User: Here is a nanobody design against the UPF0102 protein F4X65_08335 from Chloroflexota, or possibly one domain of it. How does it sit?

Target: MAKSRVQLGKRGEDLAAGFLRSAGCDILTANYRCPWGEIDLVARDGEELAFVEVRTRRSVAYGSPQESITRRKAGNLVATAQHFLQNHEPFEVDLANACKVSNEIQWRIDLVSICLTKGSGSPQIDHIKYAVQS

Starting design: QVQLQESGGGLVEAGGSLRLSCLGSGLTSSLIVMGWFRQAPGKEREFVASIFLRDDITNYADSVKGRFTISRDNAKNTVYLQMSSLKPEDTAVYYCAGLRKTGGDVWGQGTQVTVSS

Predicted complex (target, then binder):
């Protein structure tokens, strides 16, 4: 179970990163962790920073995993994003500066949902922008 | 500007209970979340529980769910960790921490909790 989930999650994160790059995003970092939580991907999307939660599943059965983010998870993502904005590595400063409007970094939290169904041969990827409204 | 001070640690028998307190002083209104972390000998510091100060939403590590409860008393600028059904593996130094709105962490000095078998 634990090893299988780790391998599934890593493949999902790789697919999400590739999808975001093909959509024109720059991937700044992956698996950002702080005491308050973790962010799967941090990406630049034009003039915004996107903090991306990646969800990967193998099935599309009725009642499949929720596409929304719970209030608990949303709180963790917000706290971790705030931590990143103040503690990111220096090389990420230039990209963050490009996302500023009136000295405030513009940012959002997205969900990328990936389904690895046997029947399709290729993954199904849904990108939900602004999945958490502050 | 913000200082955190833990209290309430000590020696307790397995199955027992203990309440930790974290007193905040200074600009505590600048904090968005407070929580408890612990570090056992030879191990990395690990998350235990957190509470978001705007809406009191709580989170717990799986290892403590159902046994520990985080709460706060806004009037006293204090966050509590009520620990029950304590196990020897709960033995650690417990740290109170807070995250500022600006993203910086604040840490207390820690309080020792020892659970004897």
């Amino acid at each position: 179970m634990a090893k299988s989930r780790v391998q599934l999650g890593k493949r999902g994160e790789d697919l999400a990163a590739g999808f975001l790059r093909s959509a024109g995003c720059d991937i700044l970092t992956a698996n950002y962790r702080c005491p308050w939580g973790e962010i799967d991907l941090v990406a630049r999307d034009g003039e915004e920073l996107a903090f991306v939660e990646v969800r990967t599943r193998r099935s599309v059965a009725y009642g499949s995993p929720q596409e929304s983010i719970t209030r608990r998870k949303a709180g963790n993502l917000v706290a971790t994003a705030q931590h990143f904005l103040q503690n990111h590595e220096p090389f990420e400063v230039d990209l963050a500066n490009a996302c500023k409007v009136s000295n405030e970094i513009q940012w959002r939290i997205d969900l990328v949902s990936i389904c690895l169904t046997k029947g399709s041969g290729s993954p199904q990827i849904d990108h939900i922008k602004y999945a958490v409204q502050s | 500007q913000v200082q955190l001070q833990e209290s309430g640690g000590g020696l307790v028998e397995a199955g027992g209970s203990l309440r930790l307190s974290c007193l905040g002083s200074g600009l505590t209104s600048s904090l968005i979340v407070m929580g408890w972390f612990r570090q056992a000998p030879g191990k990395e510091r690990e998350f235990v529980a957190s509470i978001f100060l705007r809406d009191d939403i709580t989170n717990y590590a799986d290892s403590v769910k159902g046994r520990f409860t985080i709460s706060r008393d806004n009037a006293k600028n204090t966050v509590y960790l009520q620990m029950s059904s304590l196990k020897p593996e709960d033995t650690a130094v417990y740290y109170c921490a807070g995250l500022r709105k600006t993203g910086g962490d604040v840490w207390g000095q820690g309080t020792q909790v020892t659970v004897s078998s």

Expert: The structures are predicted, and every binding outcome comes from scoring them, not from measurement. Numbering is sequential along each chain, not by an antibody scheme.

The binder's Val33, Phe37, Ala97, Leu99 and Trp107 surround the target's Pro35–Trp36 loop. CDR2 lies along a helical stretch of the target from Arg71 to Ala79, while CDR3 hydrogen-bonds to its Trp36, His83, Gln86 and Asn87.

User: What does p.Asn59Asp do? The binder's Asn59, in CDR2, rests against the target's Arg72 and hydrogen-bonds to Asn76.

Expert: Predicted binding is stronger, so the swap is kept. Asp59 holds both contacts, although the binder's Thr102 loses a backbone hydrogen bond to Gln86. A negative charge probably suits the neighbouring arginine.

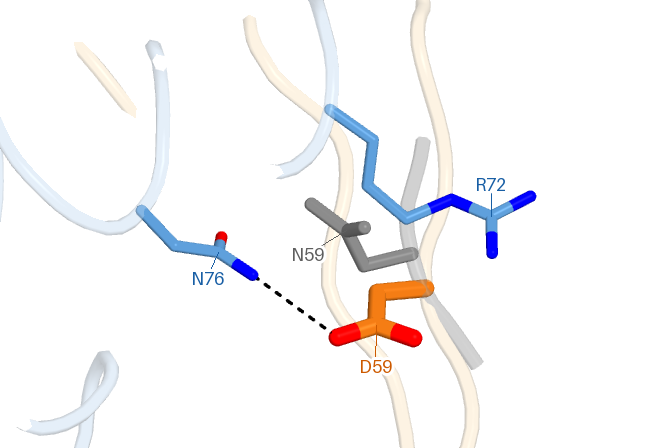
The binder's p.Asn59Asp beside Arg72 and Asn76, with the old side chain gray, the new one orange and target residues blue. Dashes in these pictures mark polar contacts in a single prediction; some don't hold up in repeat predictions, and the text doesn't count them.

User: And p.Ala97Trp + p.Thr102Leu in CDR3? Ala97 touches the target's Trp36, while Thr102 only grazes its Gln82 and Gln86.

Expert: This is a large predicted loss, with no reliable placement on the target. A tryptophan may not fit where alanine meets Trp36, but the swaps aren't separated.

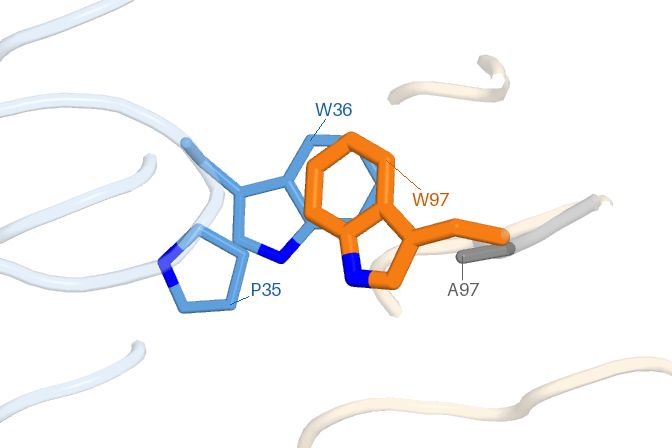
The p.Ala97Trp swap laid onto the earlier pose, by the target's Pro35 and Trp36.

User: What about p.Lys101Arg + p.Gly103Asn? These CDR3 residues make backbone hydrogen bonds to the target's Gln82 and Asn87, respectively.

Expert: The mutant is predicted to bind better and becomes the best design so far. Both backbones now bond to Gln86, as do those of the binder's Arg100 and Gly104, and its Ile32 settles against Gln82. The pair may favor a loop shape that fits around Gln86.

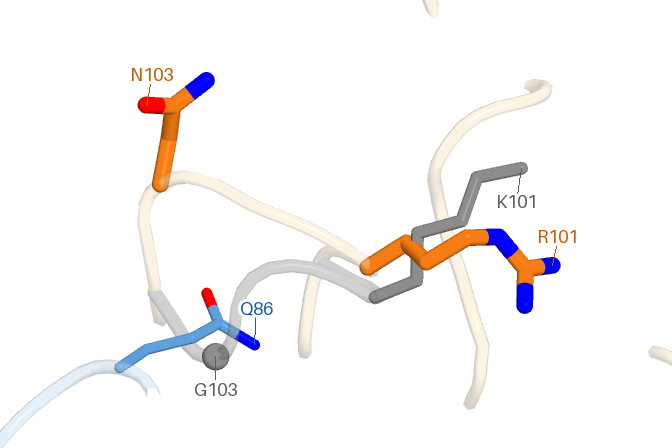
The p.Lys101Arg + p.Gly103Asn swaps near the target's Gln86, with the old binder laid onto the new pose.

User: How does p.Phe52Thr + p.Gly98Asp + p.Arg100Glu fare? Phe52 in CDR2 covers the target's Gly75. In CDR3, Gly98 brushes Trp36 and Arg100's backbone bonds to Gln86.

Expert: It is far inferior by the score, and its pose is uncertain. Losing the aromatic cover or crowding Trp36 with a charge could be responsible, though no swap can be singled out.

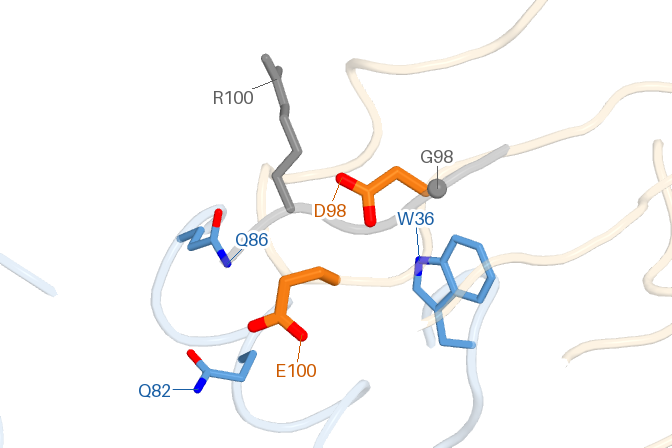
The p.Gly98Asp and p.Arg100Glu swaps laid onto the earlier pose, near the target's Trp36, Gln82 and Gln86.

User: Take p.Arg54Leu + p.Ala97Ser. Arg54 in CDR2 just reaches the target's Ser134, and Ala97 sits against Trp36.

Expert: Predicted binding is weaker. Leu54 finds no steady partner. Ser97 still meets Trp36, joined by the binder's Ser50, but its Asp105 loses a hydrogen bond to His83. A polar hydroxyl may suit that spot less than alanine does, although Leu54 could also contribute.

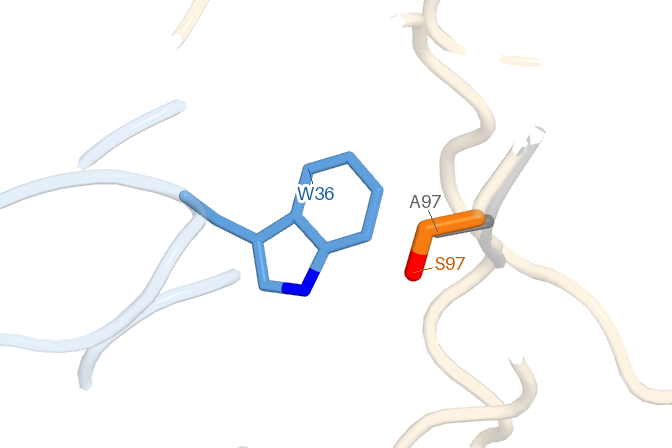
The p.Ala97Ser swap beside the target's Trp36.

User: What happens with p.Asp59Glu? In the best design so far, Asp59 lies against the target's Arg72, forms a salt bridge with it and hydrogen-bonds to Asn76.

Expert: Expect a weaker binder. Glu59 retains the Arg72 contacts, and the binder's Thr58 gains a backbone bond there, but the Asn76 bond disappears. Glutamate seems too long to serve both partners.

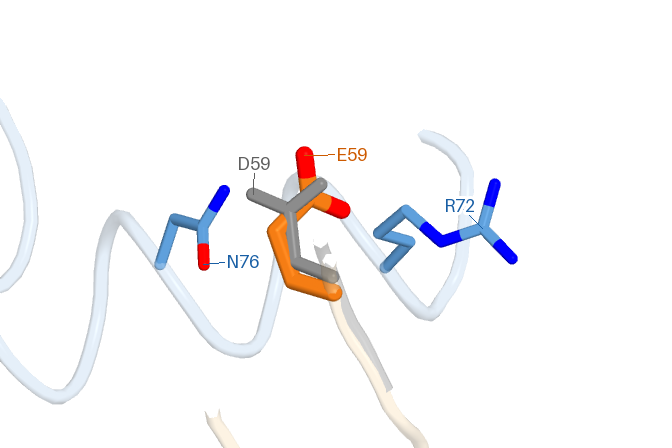
The p.Asp59Glu swap with the target's Arg72 and Asn76.

User: And p.Asp105Leu? Asp105, in CDR3, hydrogen-bonds to the target's Trp36 and His83.

Expert: It is predicted to bind much worse, and no dependable pose emerges. Leucine's side chain cannot accept hydrogen bonds, which likely removes an anchor.

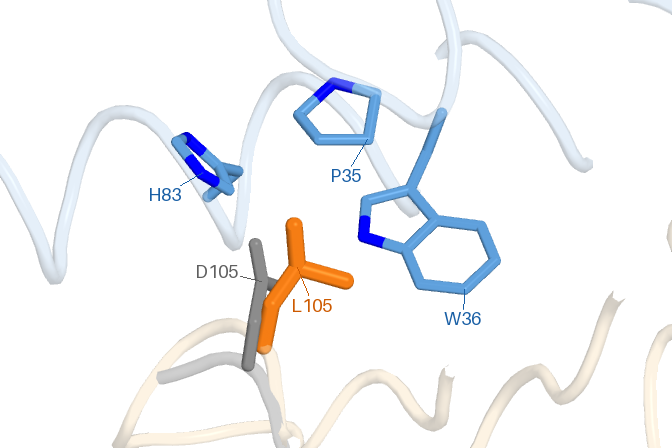
The p.Asp105Leu swap laid onto the earlier pose, by the target's Pro35, Trp36 and His83.

User: Consider p.Ile32Leu + p.Asp59Asn + p.Arg101Asn. Ile32 in CDR1 touches the target's Gln82, Asp59 engages Arg72 and Asn76, and Arg101's backbone bonds to Gln86.

Expert: The result is a predicted loss. Leu32 still touches Gln82 and the binder's Ser50 reaches Trp36, but Asn59 keeps only Asn76, and Asn101 merely skims Gln82 and Gln86. This fits the earlier preference for Asp59, though the other swaps may share the cost.

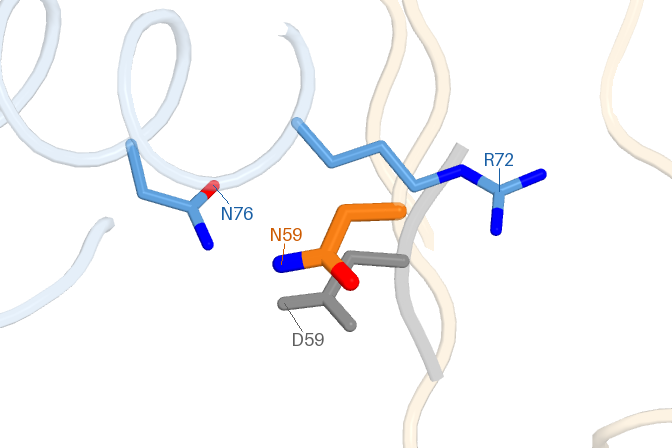
The p.Asp59Asn swap with the target's Arg72 and Asn76.

User: How about p.Arg100Gly + p.Asp105Leu? Arg100 bonds to the target's Gln86 through its backbone, and Asp105 to Trp36 and His83.

Expert: Predicted binding is far weaker, without a trustworthy pose. Leu105 did that alone, so this says little about Gly100.

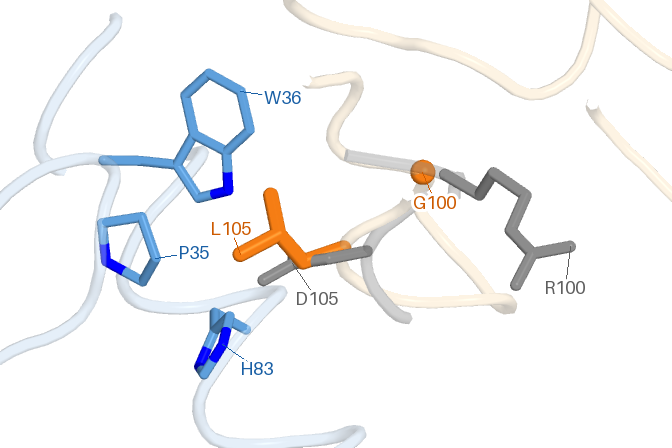
The p.Arg100Gly + p.Asp105Leu swaps laid onto the earlier pose, near the target's Pro35, Trp36 and His83.

User: What of p.Asp105Gly, at the same contact with the target's Trp36 and His83?

Expert: It brings a large predicted loss and cannot be placed reliably. Glycine adds no bulk, so the missing carboxylate looks like the problem it shares with leucine.

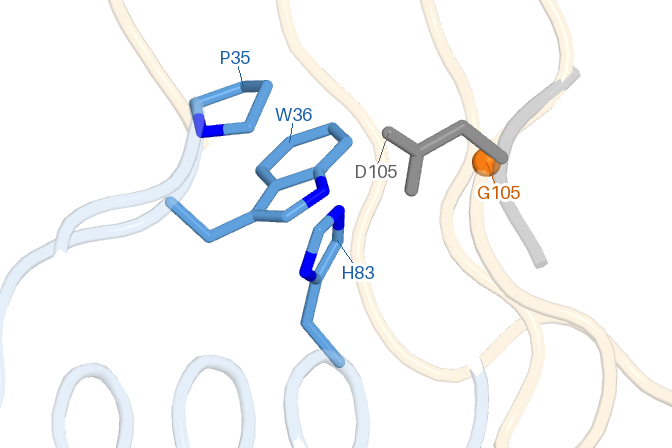
The p.Asp105Gly swap laid onto the earlier pose, by the target's Pro35, Trp36 and His83.

User: And p.Ile32Met + p.Arg100Gly? Ile32 leans on the target's Gln82, and Arg100 has its backbone bond to Gln86.

Expert: This mutant is superior by the score, and both swaps carry forward. Met32 spreads across Val78, Ala79 and Gln82, while Gly100 keeps the Gln86 bond, which needs no side chain. Methionine's flexible reach plausibly covers the helix better, but its effect isn't isolated.

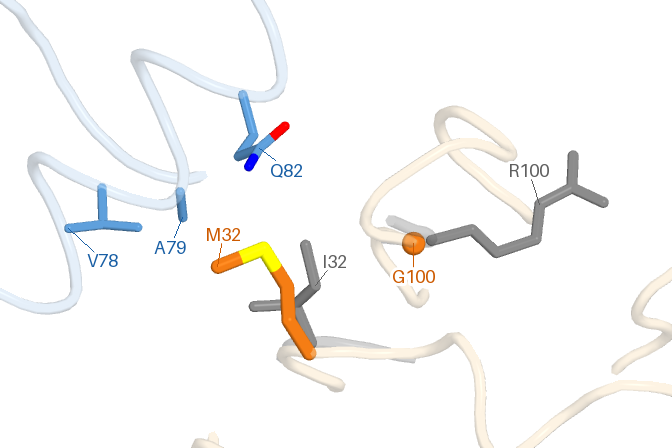
The p.Ile32Met + p.Arg100Gly swaps, with the target's Val78, Ala79 and Gln82.

User: What does p.Ile57Val do? Ile57 in CDR2 lies against the target's Arg71 and Arg72.

Expert: Predicted binding is essentially unchanged, and Ile57 stays. Valine touches both arginines too, so the extra carbon seems to matter little.

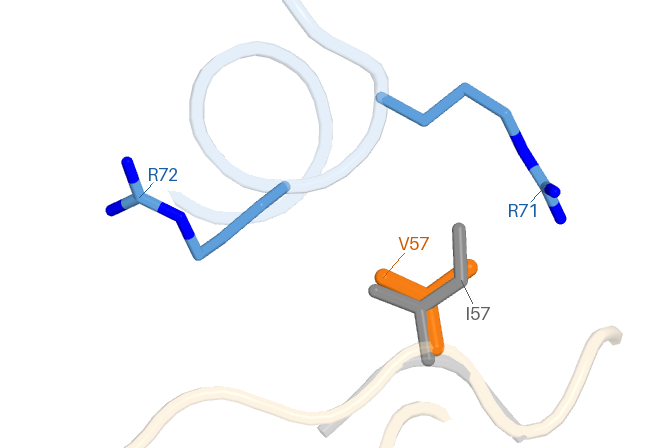
The p.Ile57Val swap against the target's Arg71 and Arg72.

User: How does p.Gly35Met + p.Arg101Leu turn out? Gly35 in CDR1 lightly touches the target's Trp36, and Arg101's backbone bonds to Gln86.

Expert: It is expected to be a much weaker binder, and it adopts a different pose. Met35 has no steady contact, while Leu101 lands on the target's Leu49 and Phe84. Methionine might crowd the space for Trp36, or leucine might favor another hydrophobic patch.

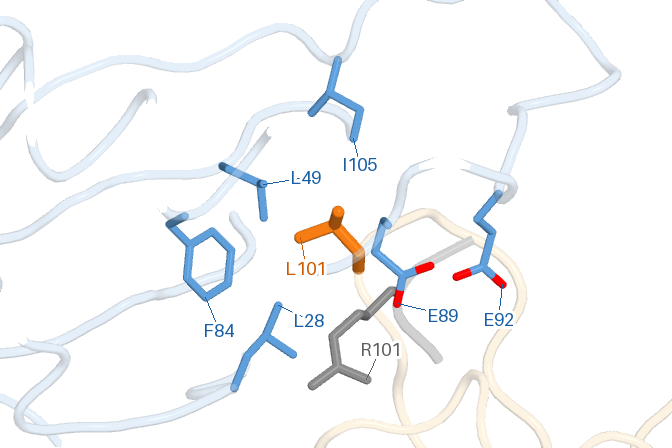
The p.Arg101Leu swap near target residues including Leu49 and Phe84, with the old binder laid onto the new pose.

User: What about p.Asp105Phe, where aspartate bonds to the target's Trp36 and His83?

Expert: It is predicted to bind far worse, with no convincing pose. An aromatic ring apparently cannot stand in for the hydrogen bonding, even beside aromatic partners.

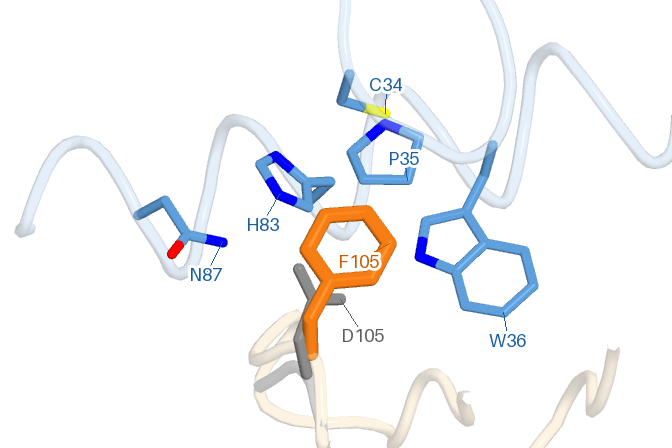
The p.Asp105Phe swap laid onto the earlier pose, near target residues including Trp36 and His83.

User: And p.Thr28Ile + p.Arg54Ser + p.Asp105Glu? Thr28 in CDR1 and Arg54 have no steady target contact, while Asp105 bonds to Trp36 and His83.

Expert: This is a predicted gain, and all three swaps are kept. Ile28 and Ser54 make no steady contact either. Glu105 bonds to Trp36 but not His83, and the binder's Asn103 loses its Gln86 bond. The contacts don't explain the gain, though they suggest that another carboxylate is tolerated at 105.

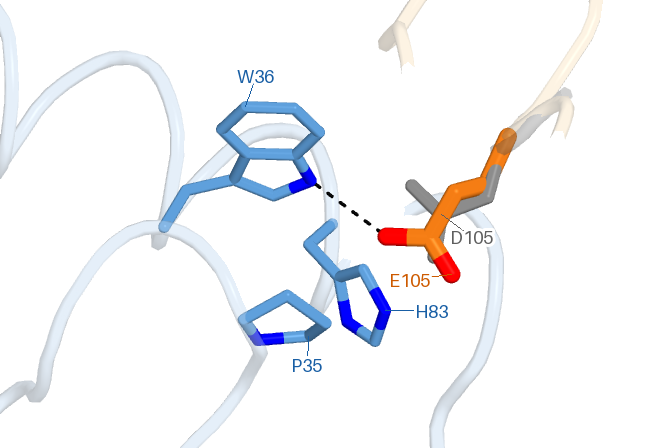
The p.Asp105Glu swap with the target's Pro35, Trp36 and His83.

User: Which design is best overall, and what does this target want?

Expert: That last mutant is best. It is predicted to bind far better than the start, with a moderately confident interface.

Final design: QVQLQESGGGLVEAGGSLRLSCLGSGLISSLMVMGWFRQAPGKEREFVASIFLSDDITDYADSVKGRFTISRDNAKNTVYLQMSSLKPEDTAVYYCAGLGRTNGEVWGQGTQVTVSS

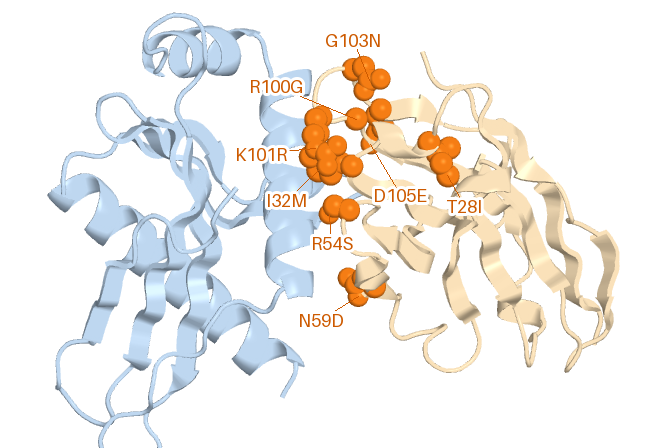
The final complex, with the target pale blue, the binder pale orange and side chains that differ from the start as orange spheres.

The predictions favor enclosing the target's Pro35 and Trp36 with the binder's hydrophobic Val33, Phe37, Leu99 and Trp107, plus an acidic residue at 105 to hydrogen-bond to Trp36. On the helical face, they favor Asp59 for Arg72 and Asn76, and isoleucine or valine at 57 against Arg71 and Arg72. The best design also covers Gly75 to Gln82 with Phe52 and Met32, and meets Gln86 with the backbone of Gly100, Arg101 and Gly104.

They argue against leucine, glycine or phenylalanine at 105, and against lengthening or neutralizing Asp59. Enlarging the binder's Gly35, Ala97 or Gly98 near Trp36 also looks risky, although those swaps appear only in combination with others.